# Nanobody variants against a DUF3168 domain-containing protein

The target was a DUF3168 domain-containing protein from the Rhizobium/Agrobacterium group.

Target sequence: MSAQVDYHKALYALMTGNAALMSLIDGVHDRVPEKPFKTKNAYVSFGSAVVVDDGADCIVSDIHTRQIDVWSRKVGSIECGRIVDAVKKAVHDKDITLDDGQTVHALVDLSRIILDADGLTWHGILQVTASIEDIG

Starting nanobody, numbered sequentially: QVQLVESGGGLVQAGGSLRLSCAASGIDFRVYKMAWYRQDPGKQRALVARINPFGRIKYDDSVKGRFTISRDNAKNTVHLQMNSLKPEDTAVYYCNAETALGLENYWGQGTQVTVSS

A model of the two together, with the target as the first chain:
């Protein structure tokens, strides 16, 4: 199982296992359904995944950054901010055990909120980064 | 407002030691990779040492065994312990903070290190 796939699954599990986050959103989606906005008018999805060599001495590892997207159609940016904060609490500064038994540490190193081009949807963006050893 | 403030530079005799410090404010320090760069007159800045949020370290080959980078996340500081200094180590040293993808990139004002023979 590739490290990138394992990292994705771990982030998904951290979010879906967090009751505070799940109470604010309609779901966390790897593949966004046709009508993702339900009674809570918000959901979370995954964006880009970026992998770069971390260039460290004596250790072969890569830096994995996964984008998490918050989509909110509630009024104003404040509710989107609450959801972004809840996602951050679910995944930031967490130790994650991957399928190969490796423990990695996840950090949110970017979060921001923008109004989507449709003028109706607030878009929260988080980038969650971990150093993952290349076990081959 | 993001600020990186270097200190600890100065004049030292060859074979001596200096400890550079960089105090960071206005950022969530622990999530940044922190680095020291040096700049010689007429040249581009060159990496001396880097420590990422996960504790992974990279040194330039010319300083391995002599310099040690460390960070203190509680005090929002990064340090460069410079031992066995040589005249070739004379340069302006800059503190750098950067996120993993480089979307945020900050520099200090620089501190002069001068090593006399």

All structures and changes in binding described here were computed, and none was measured.

## 1. Arg30Glu

In the starting design, the first incumbent, Arg30 of CDR1 formed a salt bridge with target Asp93. Predicted affinity was lower with glutamate. The variant could not be placed reliably on the target, plausibly because an attractive charge pair had become a repulsive one.

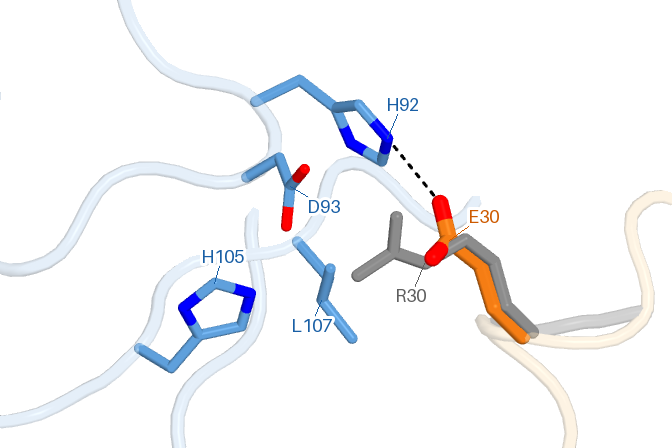
Arg30Glu near target His92 and Asp93, with the old side chain in gray, the new one in orange and target residues in blue. In every panel, a dashed line is a polar contact in that particular model; the text counts only contacts that most of the models share.

## 2. Lys33Arg/Leu103Glu

Lys33 in CDR1 had no consistent target contact, and Leu103 in CDR3 only grazed target Leu110 and Gln127. The double mutant had higher predicted affinity and became the incumbent. Arg33 made no persistent contact either, but Glu103 lay against Leu110 and hydrogen-bonded to Gln127. That bond was a likely contributor, although this variant could not separate the two mutations.

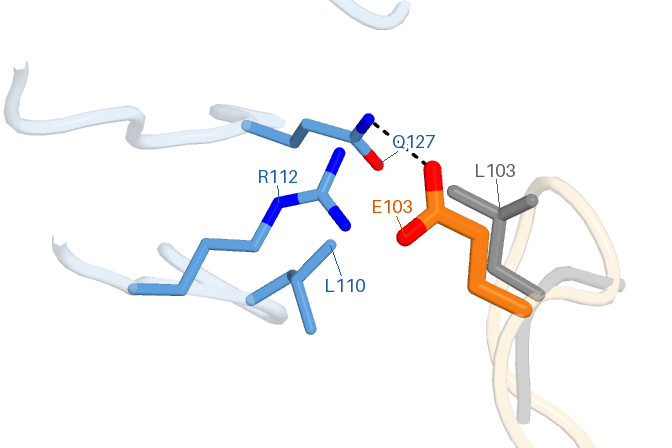
Leu103Glu beside target Leu110, Arg112 and Gln127.

## 3. Asn52Asp

Asn52 in CDR2 hydrogen-bonded to target Asp54. The mutation lowered predicted affinity and was dropped. The nanobody adopted a different pose, in which Asp52 had no lasting contact. Replacing the amide with a carboxylate probably removed a hydrogen-bond donor and brought two negative charges together.

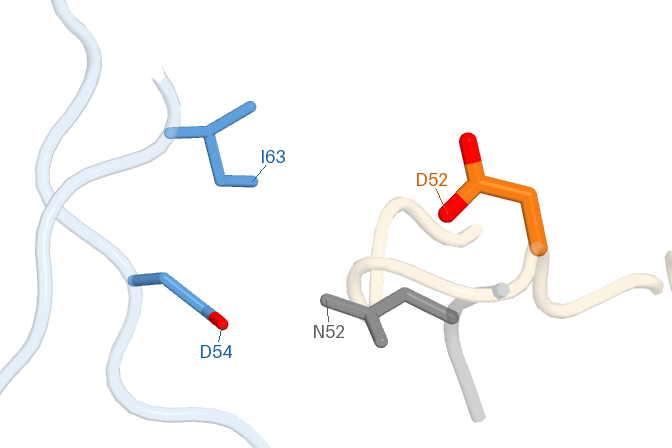
Asn52Asp with target Asp54 and Ile63.

## 4. Arg56Val/Ile57Asn

In CDR2, Arg56 rested on target Asp54 and Ala56 and formed salt bridges with Asp54 and Glu133, while Ile57 shared a backbone hydrogen bond with target Asp57. Predicted affinity was lower, so the incumbent stayed.

Val56 contacted target Gly55 and Ala56, and Asn57 only brushed Ala56. Binder Arg50 gained a salt bridge with Asp54, but binder residues 57, 58 and 59 all lost their bonds to Asp57. Loosening of this stretch may explain the decline, which could not be assigned to either mutation alone.

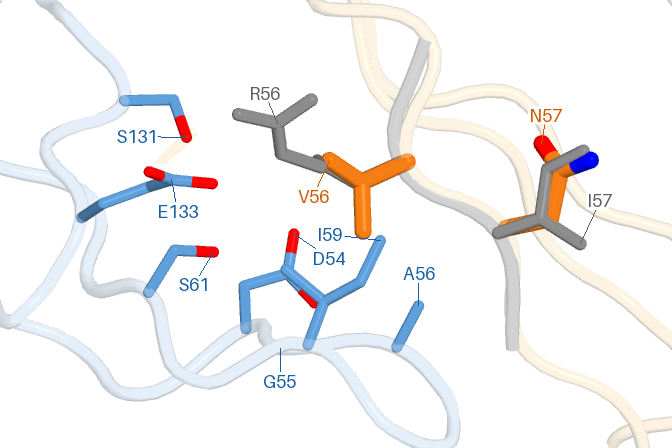
Arg56Val/Ile57Asn with target Asp54, Gly55, Ala56 and Glu133.

## 5. Glu103Leu

Glu103 touched target Leu110 and hydrogen-bonded to Gln127. Restoring leucine gave lower predicted affinity, and glutamate was kept. Leu103 still met Leu110 but could not form the hydrogen bond. Because Arg33 remained in place, this reversion showed that Glu103 itself contributed, probably through its polar tip.

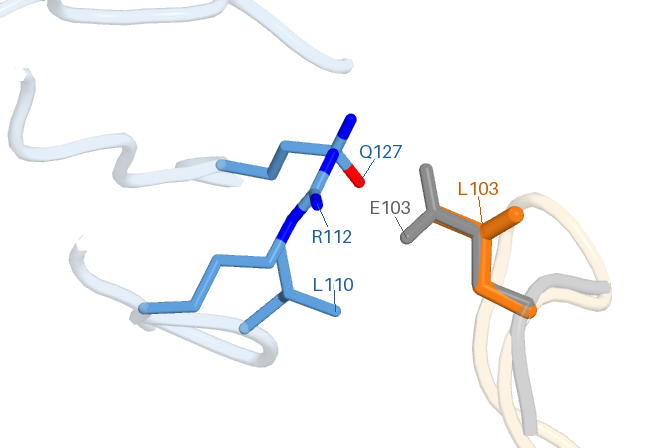
Glu103Leu next to target Leu110, Arg112 and Gln127.

## 6. Ala100Phe/Glu103Ala

Ala100 in CDR3 formed a backbone hydrogen bond to target Asp109 and sat against Thr129, while Glu103 engaged target Leu110 and Gln127. Predicted affinity was lower for the pair, and neither mutation was retained. Phe100 reached target Ile63 and Thr129 but lacked the bond to Asp109, and Ala103 had no regular contact. The added nonpolar surface apparently did not offset two lost hydrogen bonds, though the share of each mutation was unresolved.

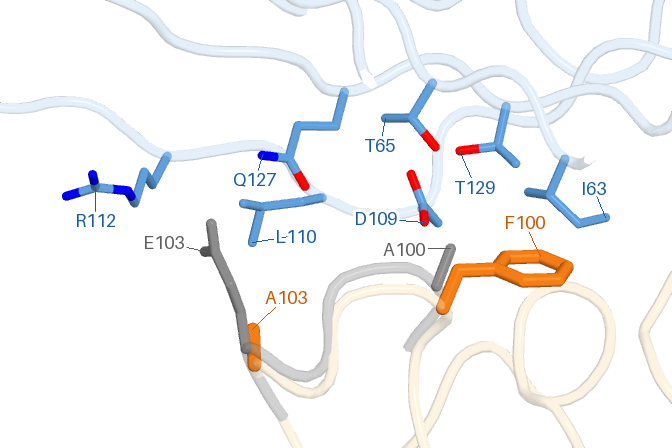
Ala100Phe/Glu103Ala with target Ile63, Asp109, Leu110, Gln127 and Thr129.

## 7. Glu103Arg

This mutation reversed the charge of the residue that contacted target Leu110 and Gln127. The variant fell below the incumbent in predicted affinity. Arg103 kept the Leu110 contact, lost the hydrogen bond and came close to target Arg112. The nearby positive charge probably suited glutamate and repelled arginine.

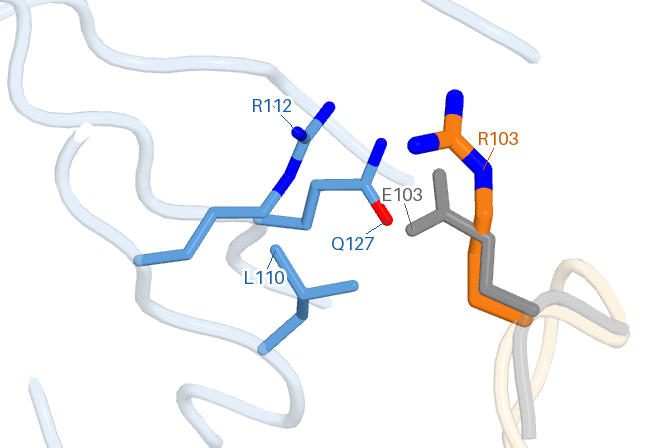
Glu103Arg near target Leu110, Arg112 and Gln127.

## 8. Leu101Gln

Leu101 in CDR3 lay against target Val50 and Thr65. Predicted affinity was essentially unchanged, and leucine stayed. Gln101 preserved both contacts and added a hydrogen bond to Thr65. The cost of removing water from the amide may have cancelled the benefit of that bond.

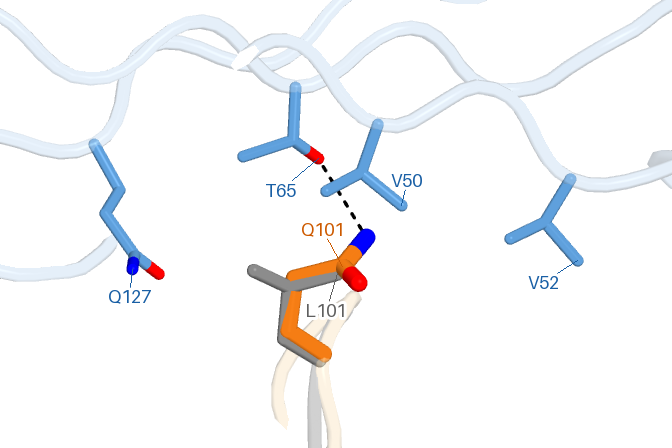
Leu101Gln against target Val50 and Thr65.

## 9. Lys58Thr

Lys58 in CDR2 formed a salt bridge with target Asp57. With threonine, predicted affinity was lower and the incumbent stood. Thr58 made only marginal contact with target Asp54 and Gly55. Binder Arg56 gained a hydrogen bond to target Ser61, but binder Ile57 and Tyr59 lost their backbone bonds to Asp57. The penalty may have come from this wider disruption rather than from the salt bridge alone.

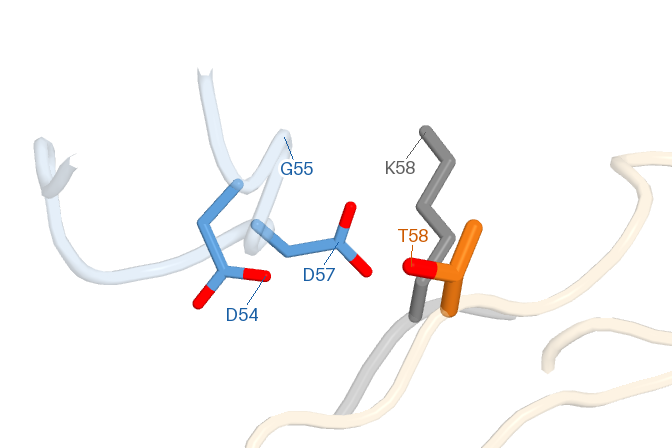
Lys58Thr with target Asp54, Gly55 and Asp57.

## 10. Asn52Lys

Lysine replaced the asparagine that hydrogen-bonded to target Asp54. Predicted affinity was far lower, and the mutation was discarded. No reliable binding mode emerged, even though a positive charge might seem suited to an aspartate. Together with Asn52Asp, this suggested a site that needs a compact, neutral hydrogen-bond donor.

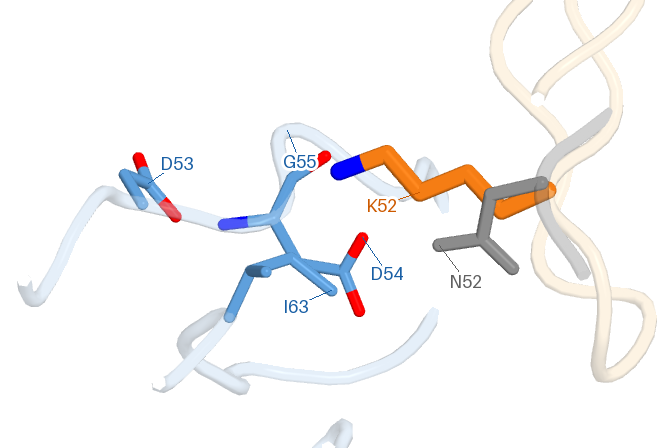
Asn52Lys, superposed on the incumbent's pose, near target Asp53, Asp54, Gly55 and Ile63.

## 11. Tyr32Lys

Tyr32 in CDR1 had no consistent contact with the target. Predicted affinity was higher with lysine, and this variant became the incumbent. Lys32 hydrogen-bonded to the backbone of target Asp109, probably because its flexible side chain could reach an acceptor that tyrosine had not used. Binder Glu103 also settled against target Gln127. The salt bridge between binder Lys58 and target Asp57 disappeared, suggesting that it was dispensable.

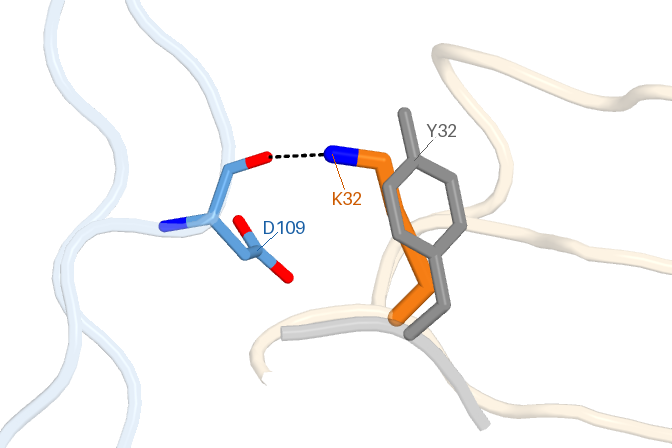
Tyr32Lys beside target Asp109.

## 12. Phe54Val/Glu104Leu

Phe54 in CDR2 covered target Ile63, Leu107, Thr129, Ala130 and Ser131, and Glu104 in CDR3 touched target Leu110. The double mutant had much lower predicted affinity and was set aside. Its position on the target was too uncertain to assign contacts. Valine was probably too small to replace the ring on this broad patch, but an effect of Glu104Leu could not be excluded.

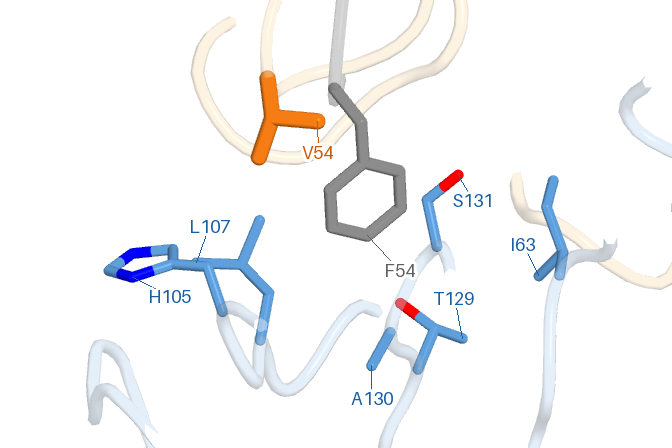
Phe54Val with target Ile63, Leu107, Thr129, Ala130 and Ser131.

## 13. Arg56Asn/Ile57Leu

Arg56 lay along target Asp54, Ala56 and Ile59 and paired with Glu133, while the Ile57 backbone bonded to that of target Asp57. Predicted affinity was higher, and both mutations were carried forward.

Asn56 hydrogen-bonded to target Ser61 and Ser131, and Leu57 preserved the backbone bond that Arg56Val/Ile57Asn had lost. A short amide held between two hydroxyls may have been more favorable than a long, flexible arginine, although neither mutation was tested alone.

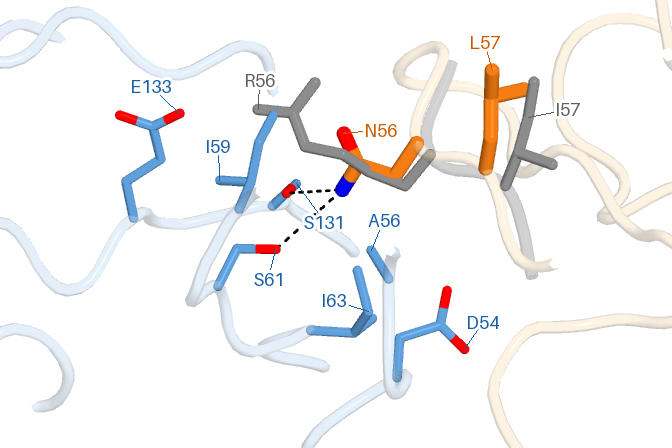
Arg56Asn/Ile57Leu with target Asp54, Ala56, Ser61, Ser131 and Glu133.

## 14. Tyr59Phe

Tyr59 in CDR2 bonded to target Asp57 through its backbone. Removing the hydroxyl left predicted affinity about the same, and tyrosine was retained. Phe59 kept the bond, consistent with an interaction that did not need the hydroxyl. Elsewhere, binder Arg30 gained a hydrogen bond to target His92, and binder Asn56 lost its bond to target Ser61.

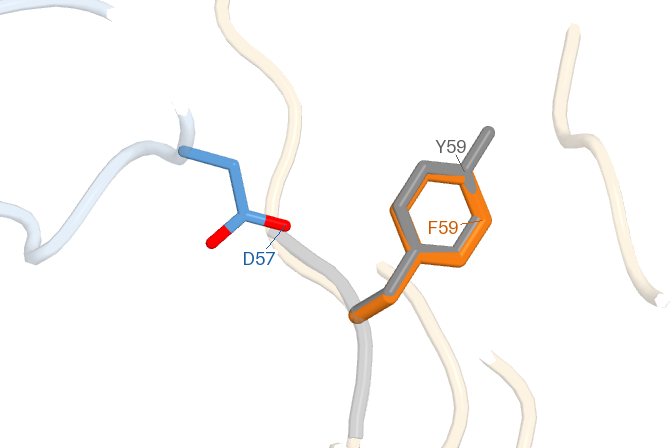
Tyr59Phe near target Asp57.

## 15. Leu101Ile

Leu101, which contacted target Val50 and Thr65, was exchanged for its isomer. Predicted affinity was lower, leaving the incumbent in place. Ile101 touched the same residues, while binder Arg30 gained a bond to target His92 and binder Ala100 a contact with target Thr129, so the contacts did not explain the result. Since glutamine had been tolerated, branching next to the backbone may have been the obstacle.

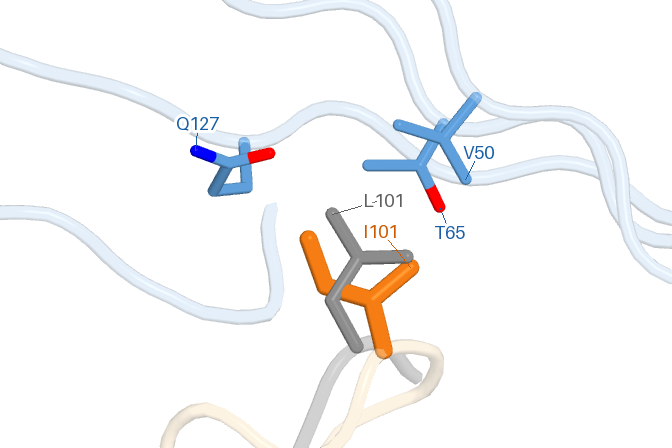
Leu101Ile with target Val50, Thr65 and Gln127.

## 16. Glu103Arg

This mutation was now tested alongside Lys32, Asn56 and Leu57, with Glu103 still touching target Leu110 and bonding to Gln127. Predicted affinity was again lower, and glutamate remained. Arg103 kept the Leu110 contact but lost the bond and approached target Arg112, supporting charge repulsion as a cause. An added contact between binder Ala100 and target Thr129 did not compensate.

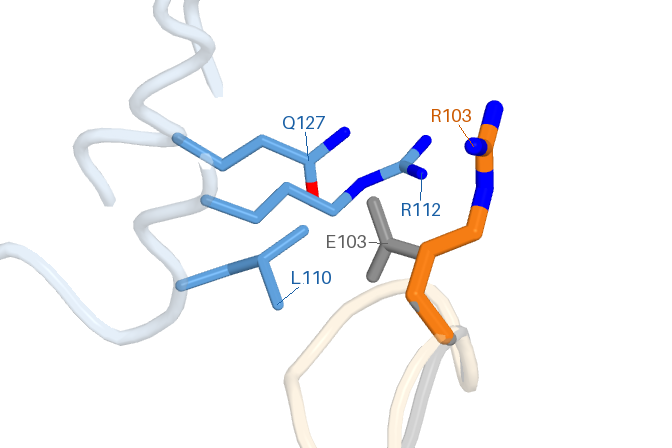
Glu103Arg in the later incumbent, with target Leu110, Arg112 and Gln127.

## 17. Val31Lys/Arg33Tyr

In CDR1, Val31 sat against target Leu107 and Asp109, and Arg33 by now formed a salt bridge with target Asp54. Predicted affinity was far lower, and the incumbent was kept. The variant had no dependable pose. Crowding a charged side chain against Leu107, removing the salt bridge, or both could have been responsible.

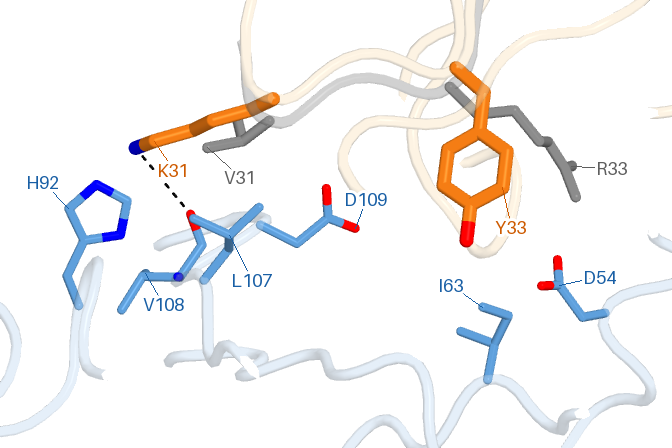
Val31Lys/Arg33Tyr with target Asp54, Leu107 and Asp109.

## Final design

The best design was variant 13, which carried Tyr32Lys/Lys33Arg/Arg56Asn/Ile57Leu/Leu103Glu. Its predicted affinity was far higher than that of the starting nanobody, and its interface was modelled with moderate confidence.

Final sequence: QVQLVESGGGLVQAGGSLRLSCAASGIDFRVKRMAWYRQDPGKQRALVARINPFGNLKYDDSVKGRFTISRDNAKNTVHLQMNSLKPEDTAVYYCNAETALGEENYWGQGTQVTVSS

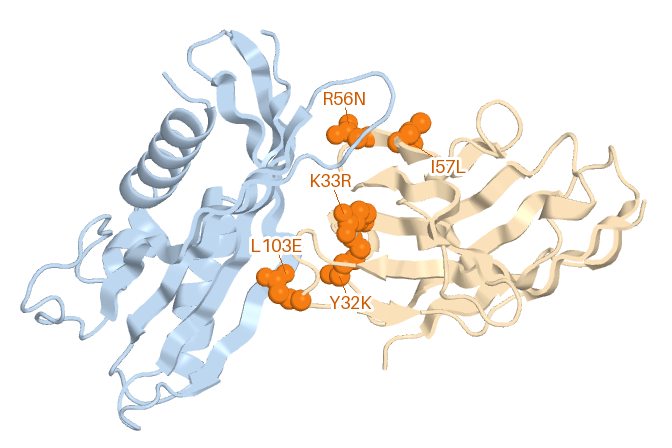
The final complex, with the target in pale blue, the binder in pale orange and side chains that differ from the start as orange spheres.

## What the predictions favored

On the target's strands, the predictions favored nonpolar cover bordered by hydrogen bonds. Binder Phe54 spanned the patch around target Ile63, Leu107 and Thr129, with the compact binder Val31 also on Leu107. Binder Asn56 bonded to target Ser61 and Ser131. Support for these three side chains came from double mutants and was therefore less direct. Against target Val50 and Thr65, binder position 101 accepted leucine or glutamine, while isoleucine was disfavored.

The target's acidic residues called for positive charges or hydrogen-bond donors of suitable size. Binder Arg30 paired with target Asp93, and binder Arg33, Arg50 and Asn52 converged on target Asp54. Binder Lys32 and the backbone of Ala100 engaged target Asp109, while the backbone of binder residues 57 and 59, together with framework Lys64, held target Asp57. Near target Gln127 and Arg112, the charge preference was reversed, favoring glutamate at binder position 103.

The predictions argued against acidic residues at binder positions 30 and 52, lysine at 52, and leucine or arginine at 103. They also disfavored changes that broke the backbone bonds to target Asp57 or Asp109, even when new contacts formed elsewhere.